The target surface covered by this binder is a mostly helical patch. Phe37, Leu41 and Lys45 lie along one helix, Asn50 sits in the loop that follows, and a second helical stretch runs from Phe51 through Pro52, Leu53, Glu55, Ala56 and Ile57 to Arg59 and Gln60. The patch is therefore largely greasy, with charged and polar groups around it. It belongs to an integrase SAM-like N-terminal domain-containing protein from unclassified Deltaproteobacteria, and the sequence modelled may be only one domain of it.

Target sequence: MSLANRMQQHWNEVKIFMKKEWPRFSGTTLQSINGNFDRFLFYLKDNYNNFPLEEAIARQKIQNFLNKLENLPE

The binder is a nanobody, numbered here sequentially along the chain.

Starting binder sequence: EVQLVESGGGLVQPGGSLRLSCAASGGTSSTNVMGWFRQAPGKEREFVAAIDIGSGSTAYADSVKGRFTISADNSKNTAYLQMNSLKPEDTAVYYCAKLYPFFNYDWGQGTLVTVSS

The predicted pose of the binder on its target:
Amino acid sequence: MSLANRMQQHWNEVKIFMKKEWPRFSGTTLQSINGNFDRFLFYLKDNYNNFPLEEAIARQKIQNFLNKLENLPE
Amino acid sequence: EVQLVESGGGLVQPGGSLRLSCAASGGTSSTNVMGWFRQAPGKEREFVAAIDIGSGSTAYADSVKGRFTISADNSKNTAYLQMNSLKPEDTAVYYCAKLYPFFNYDWGQGTLVTVSS
């Protein structure tokens, strides 16, 4: 299952994680993301400097969080 | 077209050190971000570290923080990965990349790092 589909499937948990990890995201931004990985990347680019660097970190953080939530090896 | 050439891989004992290099050449690049990824047998390619060559900003995967250091030489358009305190789980093919938005990366050919007794 793709990272994008996994994020959508677990959006309630991921939303809480995102709020902690990317504090610049407002509640309205999180509502707009609504589990959509491409929208998350759009807002990441819009709200954070050095997007290619931040994007690489973000993918890893989301993947690690989902793996722990699903009890998968890292 | 950008070309990326990795070097410095090899066999090392646990606790040892290696230094990887990645020289970028050719083409005009719209990104200053270079990074290292790795892929162990049977696993997906995973992020290791990245650096913005211009600003010096860095990022690391949690699994390598405190052990690996990424650096750059702007004059040579080259990124380096210093790997200390190596563990068997660090065994992988290490790939250099130039990171463009939305995971549009240019990749090197990879260099094998084996950490074994």

In the starting model, the binder's CDR3 supplied Pro101 against target Phe51 and Pro52, Phe102 against Leu41, Lys45 and Phe51, and Phe103 against Leu41, Glu55 and Arg59. The backbones of Phe102 and Phe103 both hydrogen-bonded to Glu55. From CDR2, Asp52 hydrogen-bonded to Asn50, and Ala59 rested on Leu53 and Ile57. Val33 in CDR1 met Leu53, while framework Phe47 covered Ala56 and Gln60. No experiment stands behind any of this: the structures and the outcomes alike are computed. Each step below altered the parent sequence, meaning the best design up to that point, and a change was kept only if it was predicted to improve on that parent.

The first step introduced arginine in place of Pro101, in CDR3, and what resulted was a large predicted decline in binding. The proline had fitted against target Phe51 and Pro52; for the arginine, the model settled on no reliable placement. A likely reason is that a long, charged side chain suited this nonpolar spot poorly. The parent sequence stayed as it was.

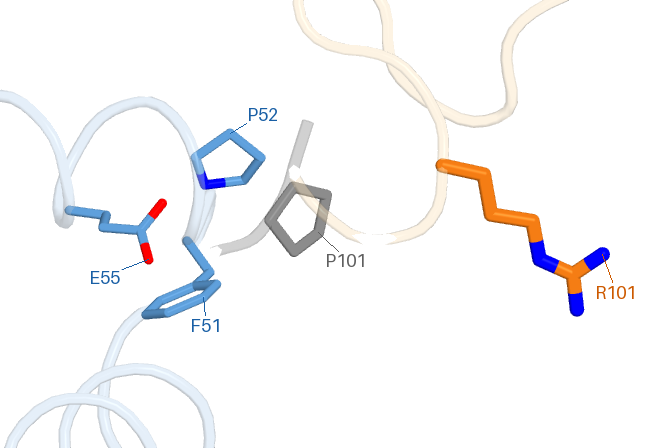
Arginine (orange) in place of Pro101 (gray), laid onto the earlier pose, with target Phe51, Pro52 and Glu55 in blue. Each close-up shows one of several predicted models, with close polar atoms joined by dashes; a bond that most other predictions lack is treated as absent in the text.

The second step turned to CDR2. According to the structural model, tyrosine in place of Ala59 decreased binding to the target. The small alanine had touched both Leu53 and Ile57, whereas the tyrosine kept only Ile57. The lost contact with Leu53 may account for the decline, and alanine was retained.

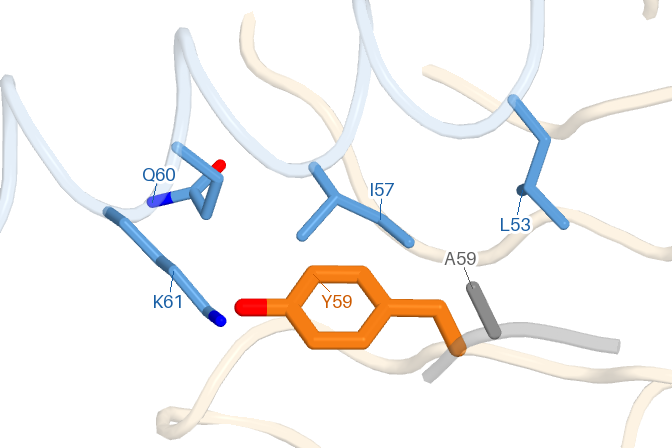
Tyrosine in place of Ala59, with target Leu53, Ile57, Gln60 and Lys61.

In the third step, predicted binding by the variant with leucine in place of Tyr100 trailed that of the parent sequence by a wide margin. This CDR3 tyrosine had made only slight contact with target Pro52 and Glu55, and the leucine variant gave no trustworthy pose. Leucine lacks the aromatic ring and hydroxyl, but such light contacts do not explain so large a loss. Tyr100 remained.

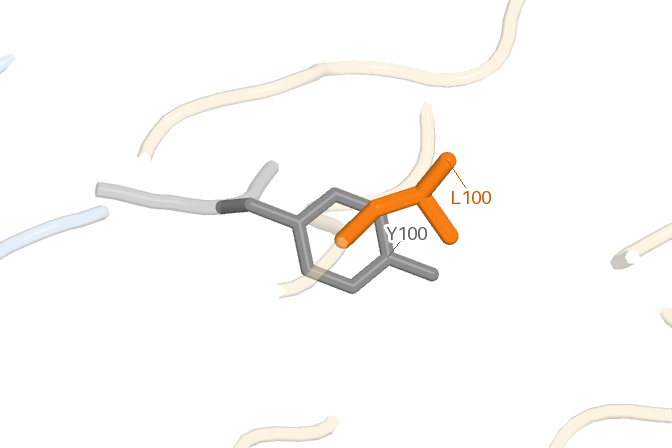
Leucine in place of Tyr100, laid onto the earlier pose, with no target residue close enough to be drawn.

The fourth step stayed in CDR3, and the verdict on tryptophan in place of Phe102 was improved predicted binding. Both side chains lay against target Leu41, Lys45 and Phe51, and the backbone hydrogen bond to Glu55 was present in each case. Since the list of neighbours did not change, the gain plausibly came from tryptophan's larger aromatic surface. Trp102 was carried forward into the parent sequence.

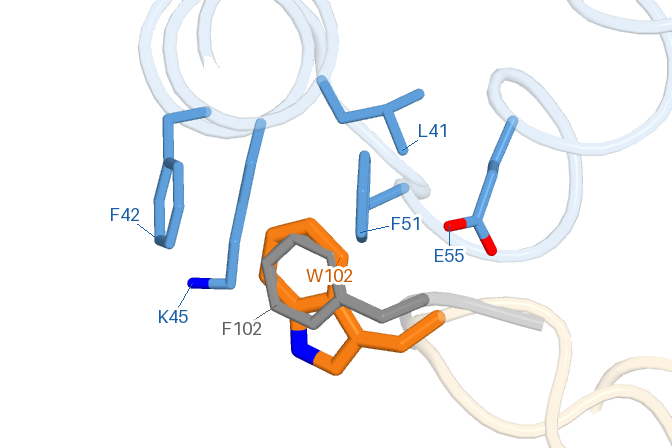
Tryptophan in place of Phe102, with target Leu41, Phe42, Lys45, Phe51 and Glu55.

The fifth step paired two CDR2 changes, and introducing leucine in place of Ile51 with glycine in place of Ser57 gave a predicted decline in binding. Ile51 had grazed target Leu53, a touch that leucine did not reliably keep. Ser57 had brushed Asn50 and Leu53, and glycine reached only the latter. Less side chain at position 57 may have contributed, but the two effects cannot be separated. Neither change was kept.

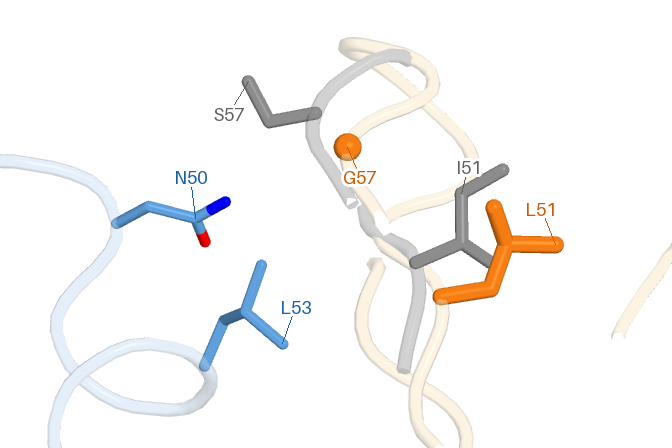
Leucine in place of Ile51 and glycine in place of Ser57, with target Asn50 and Leu53.

In the sixth step, according to the structural model, arginine in place of Leu99 together with phenylalanine in place of Trp102 greatly decreased binding to the target. Leu99 had lightly touched Pro52 and Ala56, while Trp102 had covered Leu41, Lys45 and Phe51; neither replacement was placed with confidence. Putting a charge beside nonpolar residues may have hurt, though the pair leaves the blame undivided. The parent sequence kept Leu99 and Trp102.

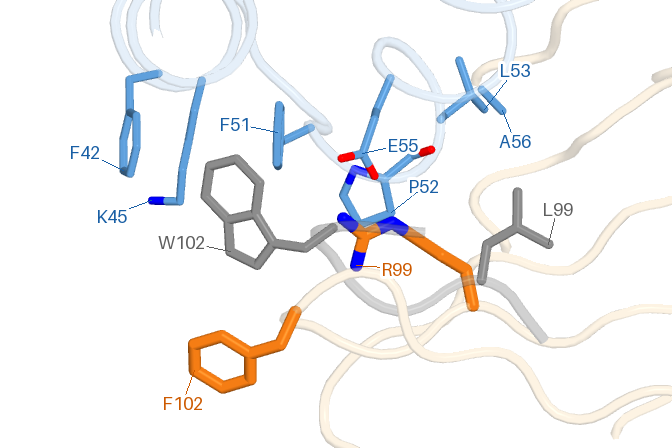
Arginine in place of Leu99 and phenylalanine in place of Trp102, laid onto the earlier pose, with target Phe42, Lys45, Phe51, Pro52, Leu53, Glu55 and Ala56.

The seventh step returned to position 59, now with Trp102 in the background, and predicted binding by the variant with tyrosine in place of Ala59 resembled that of the parent sequence. The tyrosine again gave up Leu53 and kept Ile57, but this time it also reached Gln60 and Lys61. Elsewhere, Phe47 lost its contact with Ala56. Gains and losses may roughly have cancelled. Ala59 stayed.

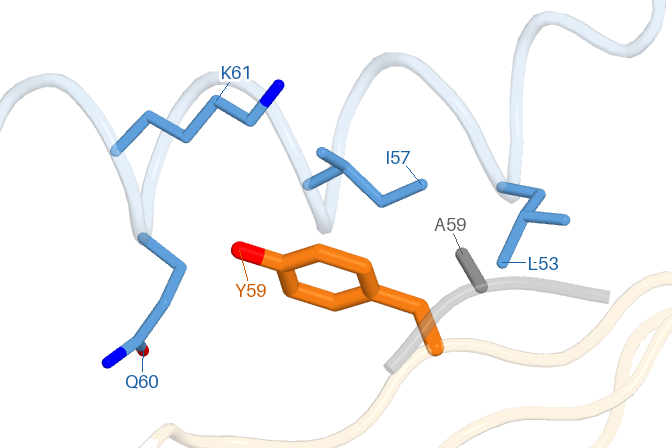
Tyrosine in place of Ala59 in the Trp102 background, with target Leu53, Ile57, Gln60 and Lys61.

For the eighth step, the verdict on proline in place of Asp52 combined with glutamate in place of Tyr105 was greatly reduced predicted binding. Asp52, in CDR2, had packed against target Asn50 and hydrogen-bonded to it; Tyr105, in CDR3, had only skimmed Ala56. Proline's side chain cannot form a hydrogen bond, which offers one plausible reason, but the share owed to the glutamate is unknown. Both original residues were retained.

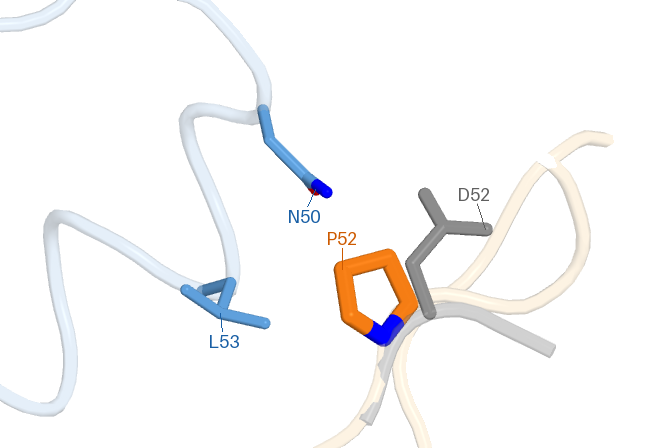
Proline in place of Asp52, laid onto the earlier pose, with target Asn50 and Leu53.

In the ninth step, introducing arginine in place of Ser57 and glutamine in place of Tyr100 gave a large predicted decline in binding. Both original residues had made only faint contacts, Ser57 with Asn50 and Leu53, and Tyr100 with Pro52 and Glu55. The new side chains had no dependable position in the model. Glutamine, like the leucine tried earlier, removes the aromatic ring at position 100, which may have mattered; the arginine's own effect stayed hidden. The parent sequence was unchanged.

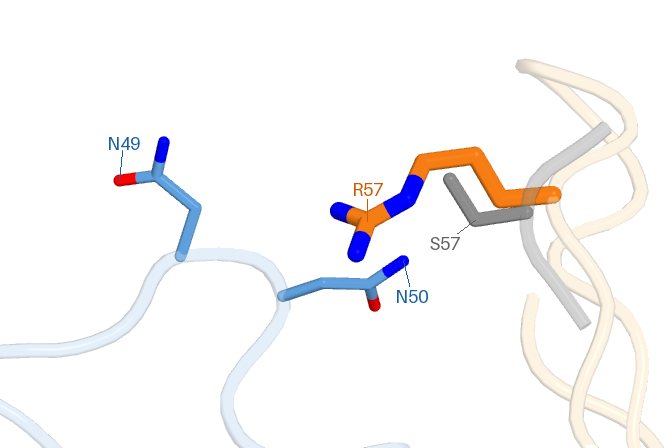
Arginine in place of Ser57, with target Asn49 and Asn50.

The tenth step tested position 52 alone. According to the structural model, histidine in place of Asp52 decreased binding to the target. Histidine still packed against Asn50, but the hydrogen bond that aspartate had made there was gone. That loss is the probable cause, and Asp52 was kept.

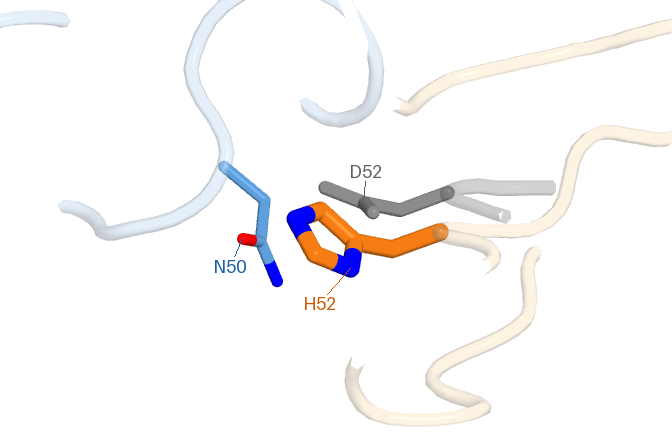
Histidine in place of Asp52, with target Asn50.

In the eleventh step, predicted binding by the variant with phenylalanine in place of Leu99 and lysine in place of Phe103 trailed that of the parent sequence by a wide margin. Leu99 had barely met Pro52 and Ala56, but Phe103 had covered Phe37, Leu41, Glu55 and Arg59, with its backbone hydrogen-bonded to Glu55. No new contacts could be assigned with confidence. Lysine would trade an aromatic ring for a positive charge near Arg59, a plausible source of trouble, though the double change does not prove it. Neither residue was replaced.

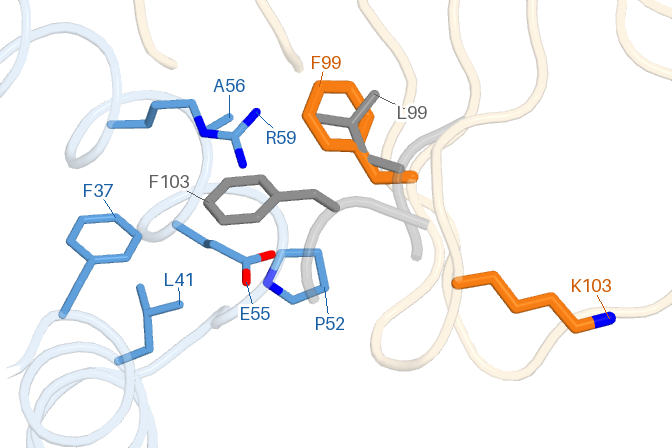
Phenylalanine in place of Leu99 and lysine in place of Phe103, laid onto the earlier pose, with target Phe37, Leu41, Pro52, Glu55, Ala56 and Arg59.

The twelfth step joined two changes in CDR2, and the verdict on valine in place of Ala50 with arginine in place of Ser57 was improved predicted binding. Where Ala50 had only grazed Leu53, valine packed firmly on it. Arg57 also lay against Leu53 and formed a salt bridge with Glu54, while Ala59 lost its Leu53 contact. Added nonpolar contact and paired opposite charges probably helped, but the credit cannot be divided. Val50 and Arg57 both entered the parent sequence.

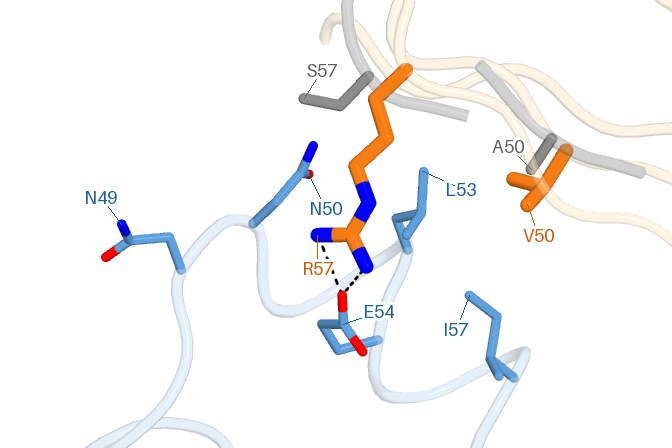
Valine in place of Ala50 and arginine in place of Ser57, with target Asn49, Asn50, Leu53, Glu54 and Ile57.

In the thirteenth step, introducing histidine in place of Arg57 and threonine in place of Tyr100 gave a large predicted decline in binding. Arg57 had held the salt bridge to Glu54 and the contact with Leu53; Tyr100 had touched Pro52 and Glu55 slightly. The model offered no convincing pose for the pair. Threonine removed the ring at position 100, a feature shared with the other replacements there, but histidine may also have contributed. Both parent residues stayed.

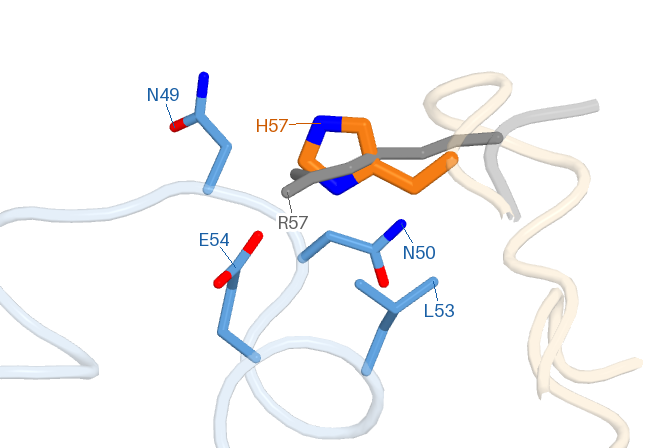
Histidine in place of Arg57 and threonine in place of Tyr100, laid onto the earlier pose, with target Asn49, Asn50, Leu53 and Glu54.

In the fourteenth step, according to the structural model, methionine in place of Val33 along with asparagine in place of Asp52 greatly decreased binding to the target. Val33 had packed on Pro52 and Leu53, and Asp52 had hydrogen-bonded to Asn50. Asparagine is close to aspartate in size but lacks its charge, and methionine is still nonpolar, so the contacts do not explain the scale of the loss. The parent sequence kept Val33 and Asp52.

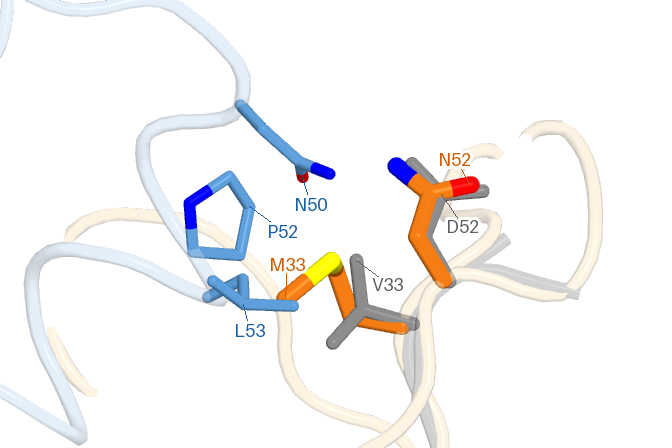
Methionine in place of Val33 and asparagine in place of Asp52, laid onto the earlier pose, with target Asn50, Pro52 and Leu53.

In the fifteenth step, predicted binding by the variant with phenylalanine in place of Trp102 trailed that of the parent sequence. Phenylalanine met the same Leu41, Lys45 and Phe51, and the backbone hydrogen bond to Glu55 persisted. The smaller ring is the likeliest reason, mirroring the earlier gain from tryptophan. Trp102 was retained.

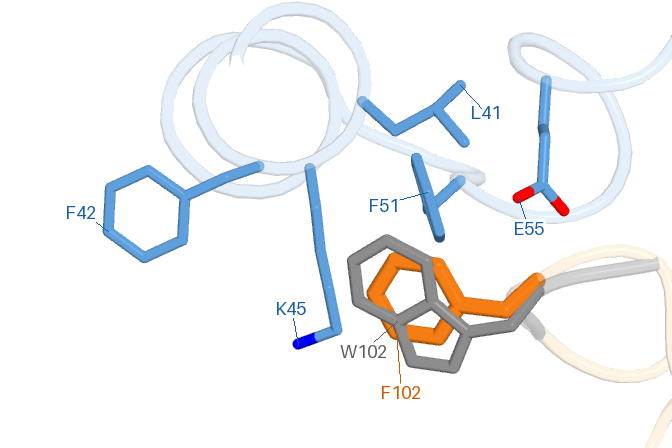
Phenylalanine in place of Trp102, with target Leu41, Phe42, Lys45, Phe51 and Glu55.

The sixteenth step revisited position 59, with Val50 and Arg57 now present, and the verdict on tyrosine in place of Ala59 was improved predicted binding. Ala59 had been touching only Ile57; tyrosine kept that contact and added Gln60 and Lys61. In this background there was no Leu53 contact at position 59 left to lose, which may be why the larger side chain now paid off. Tyr59 was carried forward.

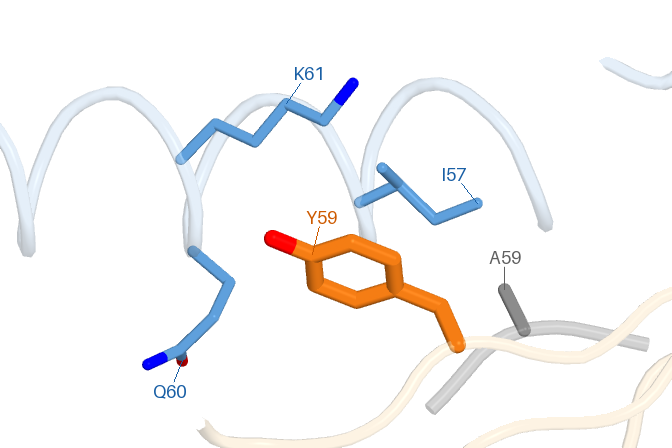
Tyrosine in place of Ala59 in the Val50 and Arg57 background, with target Ile57, Gln60 and Lys61.

The best design overall thus combined Val50, Arg57, Tyr59 and Trp102, and was predicted to bind far better than the starting binder.

Final binder sequence: EVQLVESGGGLVQPGGSLRLSCAASGGTSSTNVMGWFRQAPGKEREFVAVIDIGSGRTYYADSVKGRFTISADNSKNTAYLQMNSLKPEDTAVYYCAKLYPWFNYDWGQGTLVTVSS

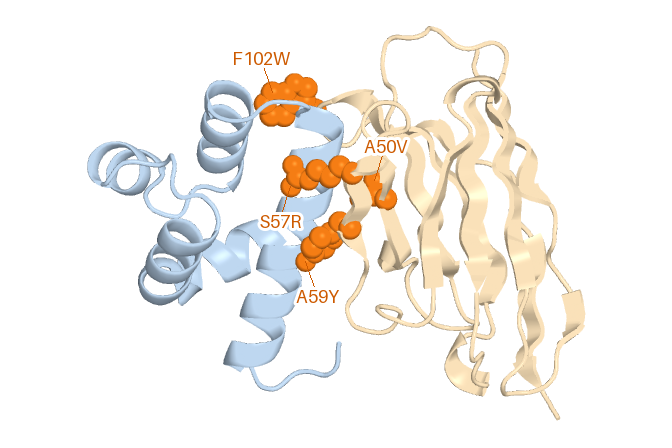
The whole final complex, with the target in pale blue, the binder in pale orange, and the side chains that differ from the start as orange spheres.

Taken together, the predictions favored a binder that meets this target with a broad aromatic and nonpolar CDR3 and a CDR2 that adds matched polar contacts. Position 102 wanted a large aromatic, with tryptophan ahead of phenylalanine in both directions of the exchange. Position 101 favored compact proline over arginine beside Phe51 and Pro52. Tyr100 was best left alone: every replacement coincided with a large predicted loss, although only leucine was tested by itself. Phe103 and Leu99 also appeared worth keeping, but their replacements came only in pairs.

In CDR2, aspartate at position 52 suited Asn50. Histidine alone was worse, and proline and asparagine did poorly in company. Valine at 50 and arginine at 57 looked favorable together, against Leu53 and Glu54, without showing which mattered more. Tyrosine at 59 was predicted to help only once those two were in place. Val33 packed well on Pro52 and Leu53, though its one replacement was tested alongside another change. The main things to avoid were charge against the nonpolar patch and the loss of aromatic rings in CDR3. One possible weakness remained in the final model, where the binder's Asp62 lay near the like-charged Glu74 of the target; no step tested it.